# Reading an antibody interface with a UPF0033 domain protein

The target is a UPF0033 domain-containing protein from Cyanobacteriota, and its sequence here may cover just one domain. The binding site spans a helical patch, strands rich in glutamate, and a loop near the N-terminus.

Target sequence: MSDSPLSEHNYNNNQPFIADAHLDLRGTPCPINFVRTKLKLEQMPPNSLLEVWLDPGEPVEQVPDSLVMEGYQLESIEERQEFFSLLIRRPTSLSIMER

Starting antibody Fv: VH: QVQLVQSGAEVKKPGSSVKVSCKASGYSIRLSAHHWVRQAPGQGLEWIGVIVVFFDKTAYNQKFKGRATITADKSTSTAYMELSSLRSEDTAVYYCARGEGVERSGGYGFIVWGQGTLVTVSS VL: QIQLTQSPSSLSASVGDRVTITCSASSSVNYMYWYQQKPGKAPKAWIYKTSNLESGVPSRFSGSGSGTDYTLTISSLQPEDFATYYCQQGEDDDYTFGGGTKVEIK

Co-folded model of the target and the binder:
Amino acid sequence: MSDSPLSEHNYNNNQPFIADAHLDLRGTPCPINFVRTKLKLEQMPPNSLLEVWLDPGEPVEQVPDSLVMEGYQLESIEERQEFFSLLIRRPTSLSIMER
Amino acid sequence: QVQLVQSGAEVKKPGSSVKVSCKASGYSIRLSAHHWVRQAPGQGLEWIGVIVVFFDKTAYNQKFKGRATITADKSTSTAYMELSSLRSEDTAVYYCARGEGVERSGGYGFIVWGQGTLVTVSS
Amino acid sequence: QIQLTQSPSSLSASVGDRVTITCSASSSVNYMYWYQQKPGKAPKAWIYKTSNLESGVPSRFSGSGSGTDYTLTISSLQPEDFATYYCQQGEDDDYTFGGGTKVEIK
């Protein structure tokens, strides 16, 4: 799934988040899937939302923890039929962006 | 294989408490939301609350706030719901249910249900 | 708290009939979820995020709606569809169910 532009939607406190970009990492092993997630977030505007698709098993057991440990804001983990969808908010400032 | 297996039926007196367990197998509860829902005999479904271990979050139906306590033990993959100050109208089947995802602000449905635990409150 | 009103509360229909169950929310929600429950059994997830059928749900079932008004439709009722159907929403960690619609087959 390629990147999507921001779309108009009806926000209030009860509304779910809508992703601004998508990254399909099914078939991508750890830690490469985590590195690709970080690189994609780096390319996105602050506070935008990335959807990442991960395989069950090691990817979904490790990538969420790695994201939280490095200070990323993980909004949700959703189980789909044969994969997981993560929603990650790009922080205002990333440590790797400060170089 | 994801399953939710609940503790057995209980008979309680008014004023006491009950604690129902829900063991998840085939999956870690850390990456799941665990809901509790009850159904009084012949009645509809009523949400009690949720625990989301990954986000260190609990939320409760206001009707049960102060009486319901939902906890989880990651080491045994077991969620618990304790309901205190029981009354006869608390007689119901109590279900645990796994949410379709984990989210800081909610908004998901329930994909897997336990078999239910009958709690009968009678004098 | 968002209240969900299901209509009808019960209905009786013949095999082959088209059945429509409505779920009306007291304020706007993004998604509606539906469950099938047969007597003596736990509910089963049936339709998620308004219109998506869970695995194993027959294609005669469909869901639709937006805002405050949502429907579950069975295009051609079958004997195994005898059950009670519940709608559910979970906005802002405040999960509520509709009162249920009992479907009986003549």
């Amino acid at each position: 799934m390629s990147d999507s532009p921001l779309s108009e939607h009806n926000y209030n406190n009860n509304q779910p988040f809508i992703a601004d970009a998508h990254l399909d990492l099914r078939g991508t092993p750890c830690p490469i899937n985590f590195v690709r997630t970080k690189l994609k977030l780096e390319q996105m505007p602050p506070n935008s939302l990335l959807e990442v698709w991960l395989d069950p098993g090691e990817p979904v057991e490790q990538v969420p923890d790695s994201l939280v440990m490095e200070g990323y804001q993980l909004e949700s983990i959703e189980e789909r039929q044969e994969f997981f969808s993560l929603l990650i908010r790009r922080p205002t400032s990333l440590s790797i962006m400060e170089r | 294989q994801v399953q939710l297996v609940q503790s057995g039926a209980e008979v309680k007196k008014p004023g006491s408490s009950v604690k129902v367990s829900c063991k998840a197998s085939g999956y870690s509860i850390r990456l799941s939301a665990h809901h509790w829902v009850r159904q009084a005999p012949g009645q509809g479904l009523e949400w009690i609350g949720v625990i989301v271990v990954f986000f260190d979050k609990t939320a409760y139906n206001q009707k049960f706030k102060g009486r319901a306590t939902i906890t989880a033990d990651k080491s045994t993959s077991t969620a618990y719901m304790e309901l205190s100050s029981l009354r006869s109208e608390d007689t119901a089947v109590y279900y645990c249910a796994r949410g379709e995802g984990v989210e800081r602000s909610g908004g998901y449905g329930f994909i897997v249900w336990g078999q239910g635990t009958l709690v009968t409150v009678s004098s | 708290q968002i209240q969900l009103t299901q209509s009808p509360s019960s209905l009786s229909a013949s095999v082959g009939d088209r059945v429509t169950i409505t779920c009306s929310a007291s304020s706007s929600v993004n998604y509606m979820y539906w469950y099938q429950q047969k007597p003596g059994k736990a509910p089963k997830a049936w339709i998620y995020k308004t219109s998506n059928l869970e695995s194993g749900v027959p294609s005669r079932f469909s869901g639709s709606g937006s805002g405050t008004d949502y429907t579950l439709t069975i295009s051609s009722l079958q004997p195994e569809d005898f059950a009670t159907y519940y709608c559910q929403q979970g906005e802002d960690d405040d999960y509520t169910f509709g009162g249920g619609t009992k479907v009986e087959i003549k």

All structures and binding outcomes here come from computation, not measurement. Binder residues carry H: for the heavy chain or L: for the light chain, and residues without a prefix belong to the target. Numbering runs sequentially along each chain and follows no antibody scheme.

At the start, CDR-H3 runs along the target strand holding Ile77, Glu78 and Glu79. CDR-H1 and CDR-H2 meet the helical patch, and the light chain touches the N-terminal loop. Each step makes one or more swaps in the baseline, the best design so far, and is compared with it.

## The heavy-chain rim and the light-chain loops

Step 1. Is H:Y27F/H:Y108H a good idea or a bad idea for binding?

Result: A bad idea; predicted binding drops. In the baseline, H:Tyr27 only grazes Glu61, while H:Tyr108 rests against Glu78. The swaps remove a hydroxyl from the first and give the second a smaller, more polar ring. The variant cannot be placed reliably on the target, so its contacts offer no explanation and neither swap can be singled out.

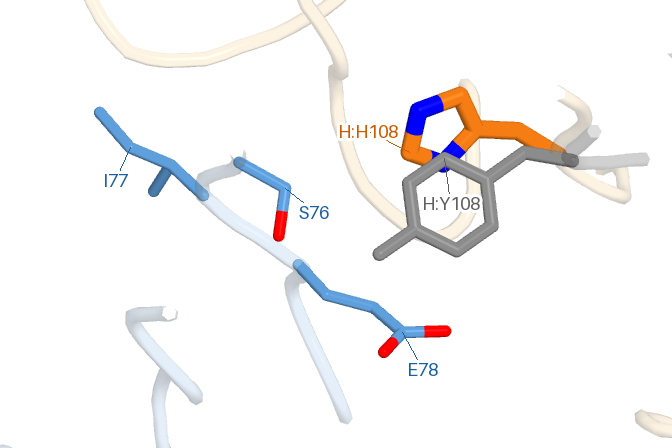
H:Y108H is shown near target Ser76, Ile77 and Glu78, with the old side chain gray, the new one orange and the target residues blue. In every panel, a dashed line is a polar contact in that particular model; the discussion ignores those that don't recur across predictions.

Step 2. Is binding impaired by H:V102L/L:N30Y?

Result: Yes, it is predicted to be impaired. H:Val102 lies against Ile77 and shares a backbone hydrogen bond with it, while L:Asn30 touches Pro16. Both replacements are larger and may crowd their partners, but without a dependable model of the complex this remains a guess.

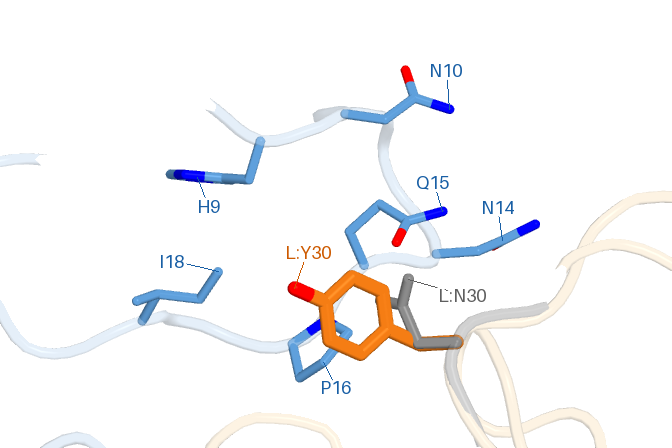
L:N30Y is laid onto the baseline pose, near target Asn14, Gln15 and Pro16.

Step 3. How does L:E91N change affinity for the target?

Result: It probably leaves it about unchanged, by the prediction. L:Glu91 in CDR-L3 leans on Asn14, whereas the shorter, neutral asparagine just brushes Asn13. Meanwhile L:Asn30 gains a hydrogen bond to the Gln15 backbone. These small changes may cancel, and the starting design remains the baseline.

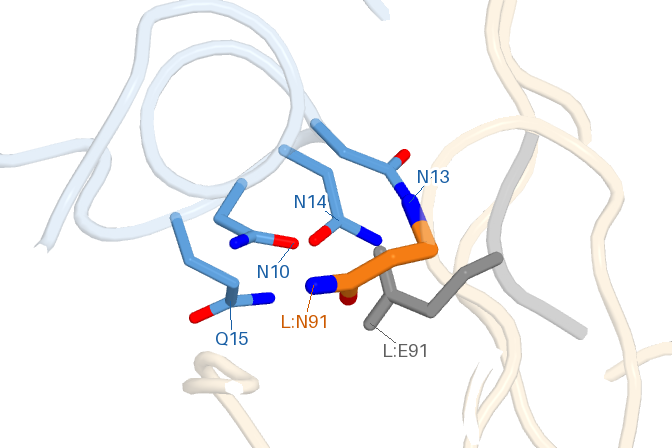
L:E91N is shown with target Asn10, Asn13, Asn14 and Gln15.

## The heavy-chain loops across helix and strands

Step 4. Is H:S32Y/H:S105R a gain or a loss for binding?

Result: A large predicted gain. Neither serine has a lasting contact with the target. The new H:Tyr32 in CDR-H1 hydrogen-bonds to Glu79 and lies against both Glu79 and Phe84, a mixed surface that suits an aromatic ring with a polar tip. H:Arg105 finds no steady partner in this model.

The binder also repositions, losing the contacts of H:Leu31 with Glu61 and L:Glu91 with Asn14, and separating L:Lys49 from the like-charged Arg80. The contacts point toward the tyrosine, but a paired change cannot apportion credit. Both swaps enter the baseline.

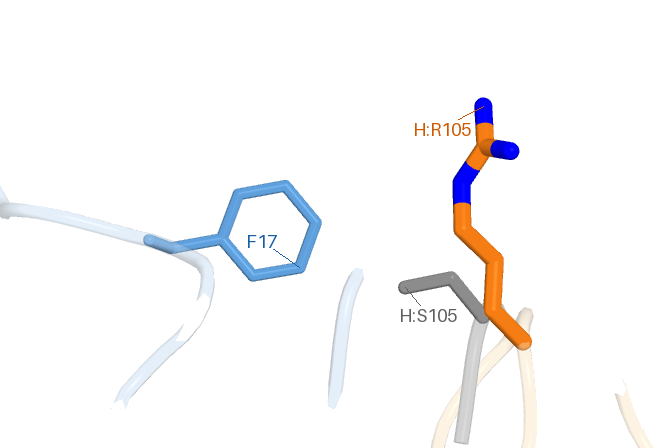
H:S105R is shown with target Phe17.

Step 5. H:F54Y/H:R98Y: good idea or bad idea?

Result: A bad idea; predicted binding drops sharply. H:Phe54 in CDR-H2 sits in a largely nonpolar patch formed by Pro64, Asp65, Val68, Leu74 and Ile77. H:Arg98 in CDR-H3 forms a salt bridge with Glu79. Burying a hydroxyl at the first site could be costly, as could removing the charge at the second. No trustworthy bound arrangement emerges to distinguish these possibilities.

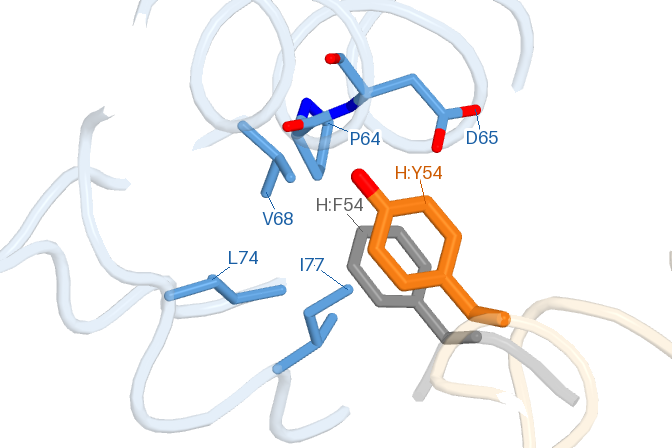
H:F54Y is laid onto the baseline pose among target Pro64, Asp65, Val68, Leu74 and Ile77.

Step 6. Does H:R104L impair binding?

Result: Yes, modelled binding is impaired. H:Arg104 in CDR-H3 makes a salt bridge with Glu75 and a hydrogen bond to the Leu74 backbone. Leucine loses both, although it keeps the backbone pairing with Glu75 and nestles against Gln73 and Glu75. Nonpolar contact seems a poor substitute for a positive, hydrogen-bonding side chain here.

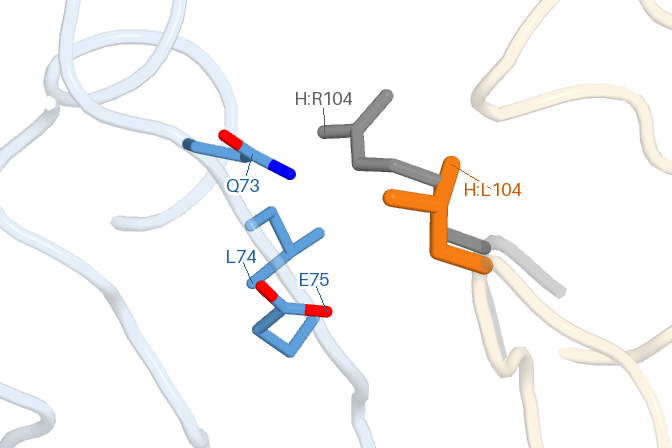
H:R104L is shown with target Gln73, Leu74 and Glu75, with the old binder laid onto the new pose.

Step 7. What does H:S28N do to affinity?

Result: It is expected to raise it. Serine and asparagine at this CDR-H1 position both only skim Glu61, so the local contact does not explain the gain. Elsewhere, H:Arg104 settles against Glu75 and H:Arg105 gains a hydrogen bond to the Asn13 backbone, which suggests an indirect effect. The swap is carried forward.

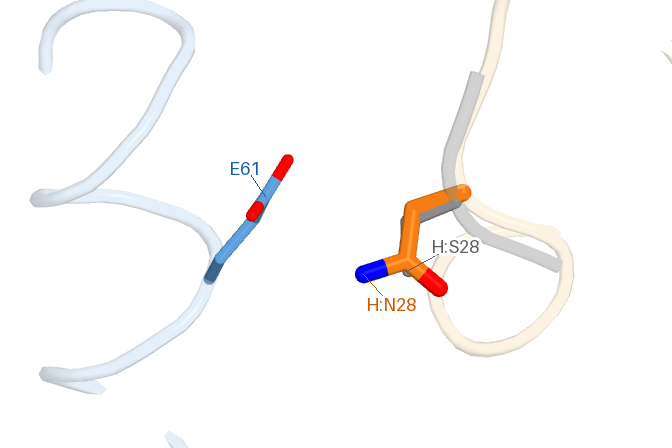
H:S28N is shown with target Glu61.

## CDR-H3 and the acidic strand

Step 8. Would you call H:R98S/H:V102I a gain or a loss?

Result: A large loss in computed binding. Serine at H:98 gives up the salt bridge with Glu79 and finds nothing in its place. H:Ile102 keeps valine's backbone hydrogen bond and close contact with Ile77. Elsewhere H:Phe54 loses touch with Ile77, while H:Glu103 meets Phe17 and L:Tyr31 meets Pro16. The missing salt bridge is a plausible cause, but the bulkier isoleucine may contribute.

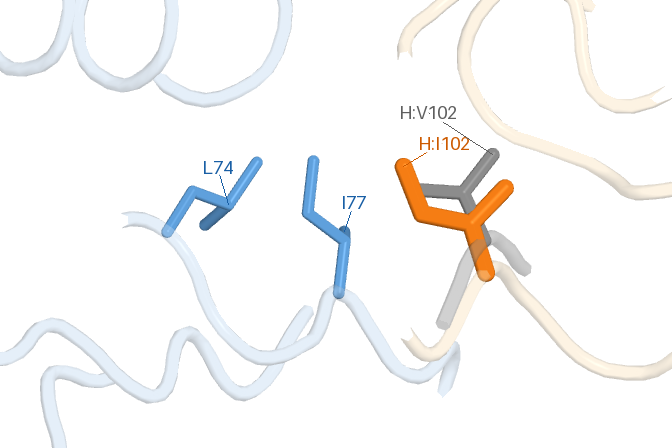
H:V102I is shown with target Leu74 and Ile77.

Step 9. Is H:E100G/H:Y108G a good or a bad idea for binding?

Result: A good idea; predicted affinity rises. H:Glu100 holds a negative charge close to Glu78. Glycine removes that charge while keeping the backbone hydrogen bond with Glu79. H:Tyr108, by now only brushing Ser76, Ile77 and Glu78, becomes a glycine with no persistent contact.

The binder resettles, bringing H:Asn28 against Glu61 and breaking the bond between H:Arg105 and Asn13. Less repulsion, less bulk or a more pliable loop could each help. Both swaps join the baseline.

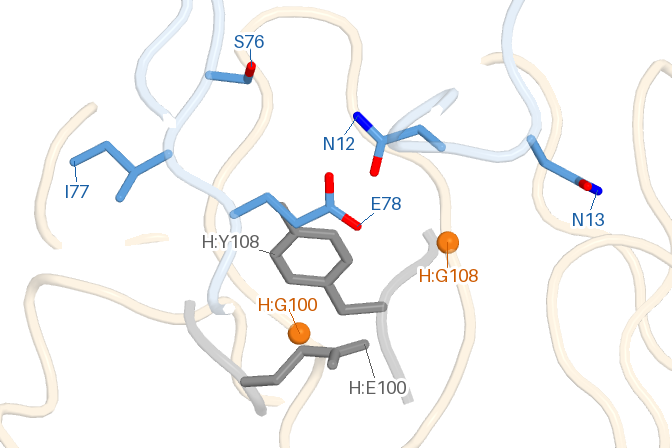
H:E100G/H:Y108G is shown with target Asn12, Asn13, Ser76, Ile77 and Glu78.

Step 10. Is binding impaired by H:Y32R?

Result: Yes, severely, according to the prediction. Arginine makes a salt bridge with Glu79 but loses the tyrosine's snug fit against Glu79 and Phe84. The contacts of H:Asn28 with Glu61 and H:Phe54 with Asp65 also disappear. Even beside an acidic residue, this position appears to value the ring's shape above an opposite charge.

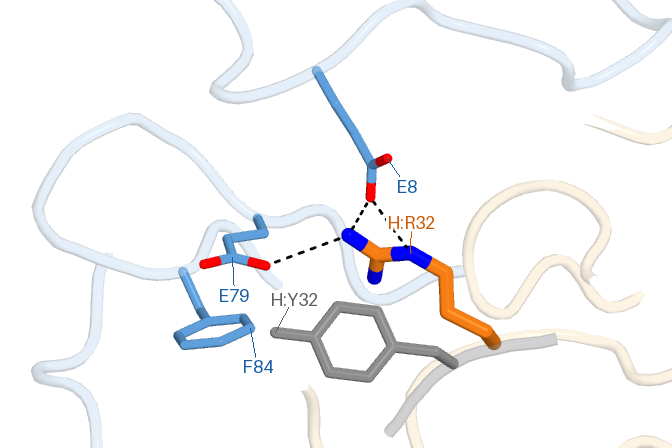
H:Y32R is shown with target Glu8, Glu79 and Phe84.

## Either side of the strand

Step 11. How does H:R105T change affinity?

Result: It probably lowers it, as modelled. In the current baseline, H:Arg105 reaches from CDR-H3 to the N-terminal loop, bonding to the Gln15 backbone and lying along Phe17. Threonine makes only glancing contact with Asn12 and Asn13. H:Glu103 picks up Asn13 and L:Tyr31 picks up Asn14, while H:Asn28 loosens from Glu61. Arginine's reach seems to be what the shorter side chain lacks.

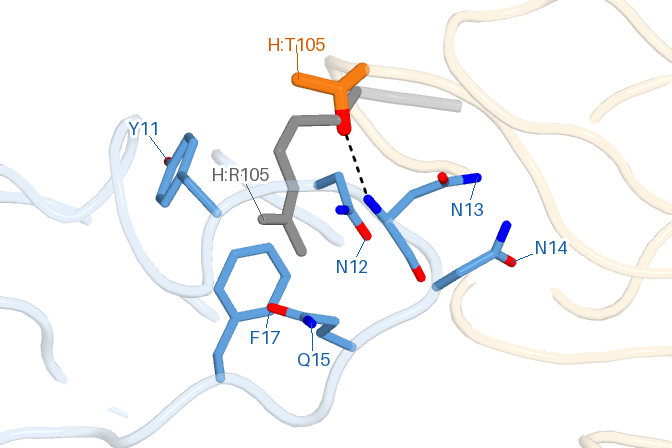
H:R105T is shown with the target loop, including Asn12, Asn13, Gln15 and Phe17.

Step 12. In your view, is H:F54R/L:K49V a gain or a loss?

Result: Seemingly a heavy loss in predicted binding. The first swap puts a charge where H:Phe54 meets Pro64, Val68, Leu74 and Ile77, with Asp65 the only acidic partner in that patch. The second removes the CDR-L2 lysine that pairs with Glu78. Either could hurt, and the modelled complex is too uncertain to show new contacts.

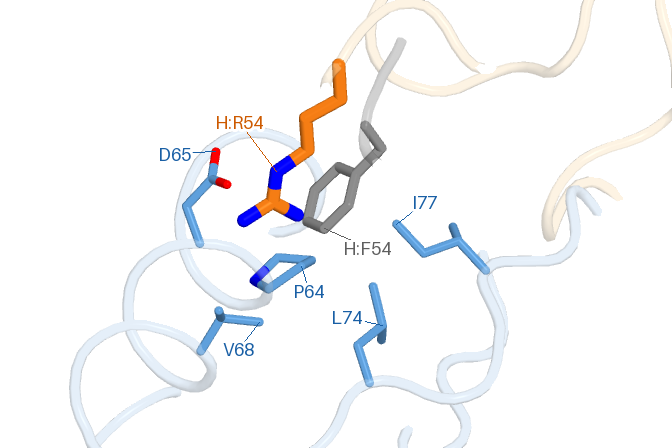
H:F54R is laid onto the baseline pose beside target Pro64, Asp65, Val68, Leu74 and Ile77.

## Along CDR-H3 and its neighbors

Step 13. H:G100E/L:D92G: good idea or bad idea?

Result: Neither, really; computed binding holds steady. Glutamate at H:100 again sits near Glu78 and retains the backbone bond with Glu79. Position L:92 only grazes Asn14 with either residue. The binder moves, and the contacts of H:Glu103 with Ser76 and L:Asn30 with Asn14 loosen. Either the like charges cost little or the light-chain swap offsets them. The baseline is unchanged.

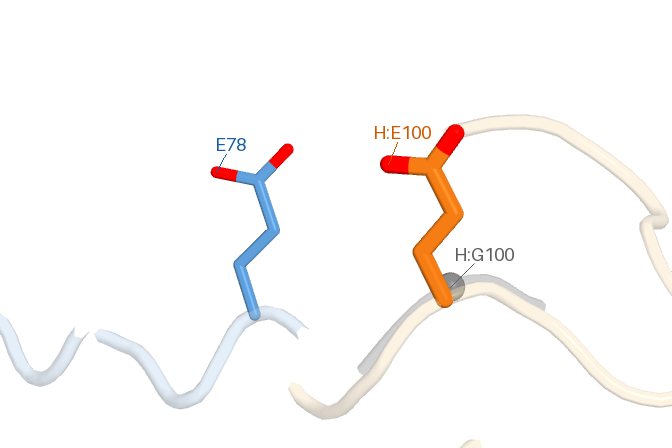
H:G100E is shown with target Glu78.

Step 14. Does H:G108Y impair binding?

Result: Yes, predicted binding is badly impaired. Tyrosine presses against Glu78 where glycine has no stable contact, but the binder changes position. H:Glu103 parts from Ser76, and H:Arg104 loses both its contact with Gln73 and its bond to the Leu74 backbone.

This swap reverses half of step 9 on its own, showing that H:Gly108 matters in this baseline. The ring may keep CDR-H3 from seating well, so that an added contact costs more useful ones.

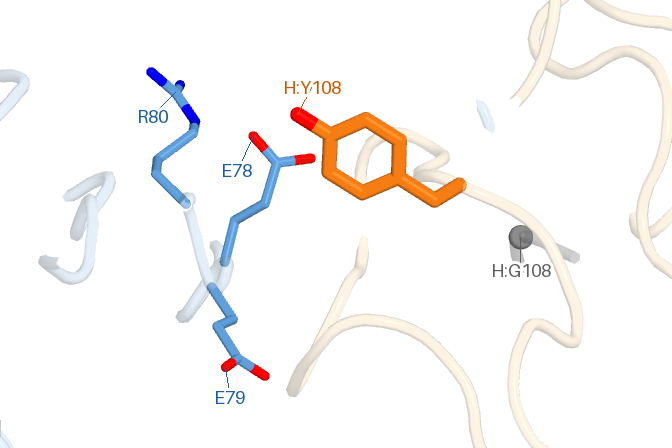
H:G108Y is shown with target Glu78, Glu79 and Arg80, with the old binder laid onto the new pose.

Step 15. How does H:N28M/H:G107P change affinity for the target?

Result: It is predicted to lower it greatly. Methionine rests against Glu61, as asparagine does. Proline lightly touches Asn13 and Asn14, where H:Gly107 has no regular partner. The binder reorients and L:Tyr31 meets Asn14, but the hydrogen bonds from H:Arg105 to the Gln15 backbone and from L:Asn30 to the Asn14 backbone are lost. Proline's restricted backbone may distort CDR-H3, though its effect cannot be separated from that of methionine.

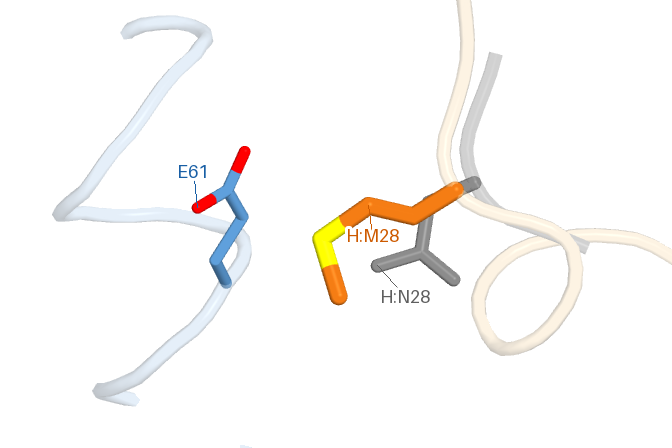
H:N28M is shown with target Glu61.

Step 16. Is H:E103S a gain or a loss for binding?

Result: Seemingly neither; the prediction is a wash. H:Glu103 lies against Ser76, whereas serine hydrogen-bonds to Asn13. L:Tyr48 gains contact with Tyr11, and L:Glu91 bonds to Asn14. In return, H:Arg104 leaves Gln73, H:Arg105 loses its bond to Gln15, and the salt bridge between L:Lys49 and Glu78 opens. The exchanges appear to balance, and the swap is not kept.

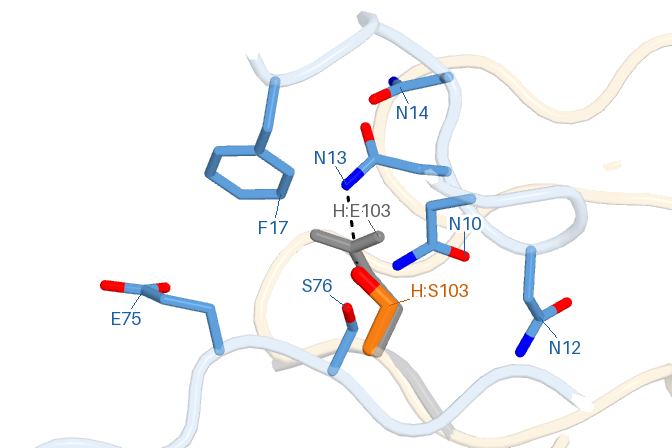
H:E103S is shown with nearby target residues, including Asn13, Phe17, Glu75 and Ser76.

## The whole interface

The best design of the series is the baseline from step 9, carrying H:S28N/H:S32Y/H:E100G/H:S105R/H:Y108G. Its predicted binding is far better than that of the starting design, and its interface is modelled with confidence.

Final sequence: VH: QVQLVQSGAEVKKPGSSVKVSCKASGYNIRLYAHHWVRQAPGQGLEWIGVIVVFFDKTAYNQKFKGRATITADKSTSTAYMELSSLRSEDTAVYYCARGGGVERRGGGGFIVWGQGTLVTVSS VL: QIQLTQSPSSLSASVGDRVTITCSASSSVNYMYWYQQKPGKAPKAWIYKTSNLESGVPSRFSGSGSGTDYTLTISSLQPEDFATYYCQQGEDDDYTFGGGTKVEIK

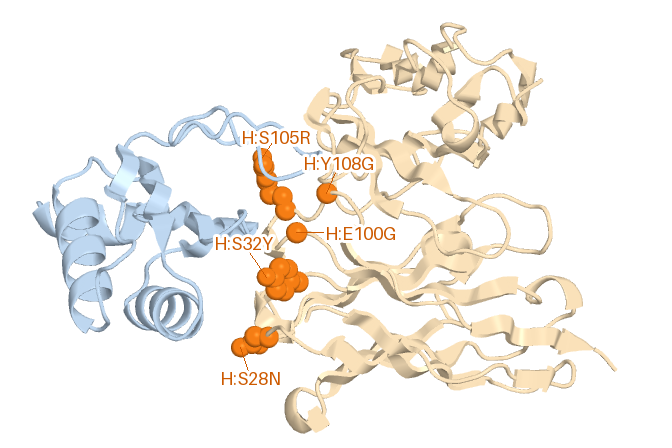
The final complex is shown with the target pale blue, the binder pale orange and the side chains that differ from the start as orange spheres.

The predictions favor a binder whose CDR-H3 pairs backbone to backbone with the target strand: H:Gly100 with Glu79, H:Val102 with Ile77, and H:Arg104 with Glu75. Positive side chains meet the surrounding acids, with H:Arg104 at Glu75, H:Arg98 at Glu79, L:Lys49 at Glu78 and H:Arg30 at Asp65. Of these, only H:Arg104 is tested alone, and H:Arg30 is never varied.

They also favor tyrosine at H:32 against Glu79 and Phe84, a long arginine at H:105 reaching Gln15 and Phe17, and asparagine at H:28 beside Glu61. Phenylalanine at H:54 suits the nonpolar patch, though that evidence comes from paired swaps. At H:108 they favor glycine, even though it makes no lasting contact. Positions L:91 and H:103 tolerate the small polar replacements tried.

The changes to avoid, by these predictions, are tyrosine at H:108, arginine in place of the ring at H:32, and shorter, neutral side chains at H:104 or H:105. With less certainty, they also argue against removing the charge at H:98, adding polarity at H:54, or placing proline at H:107.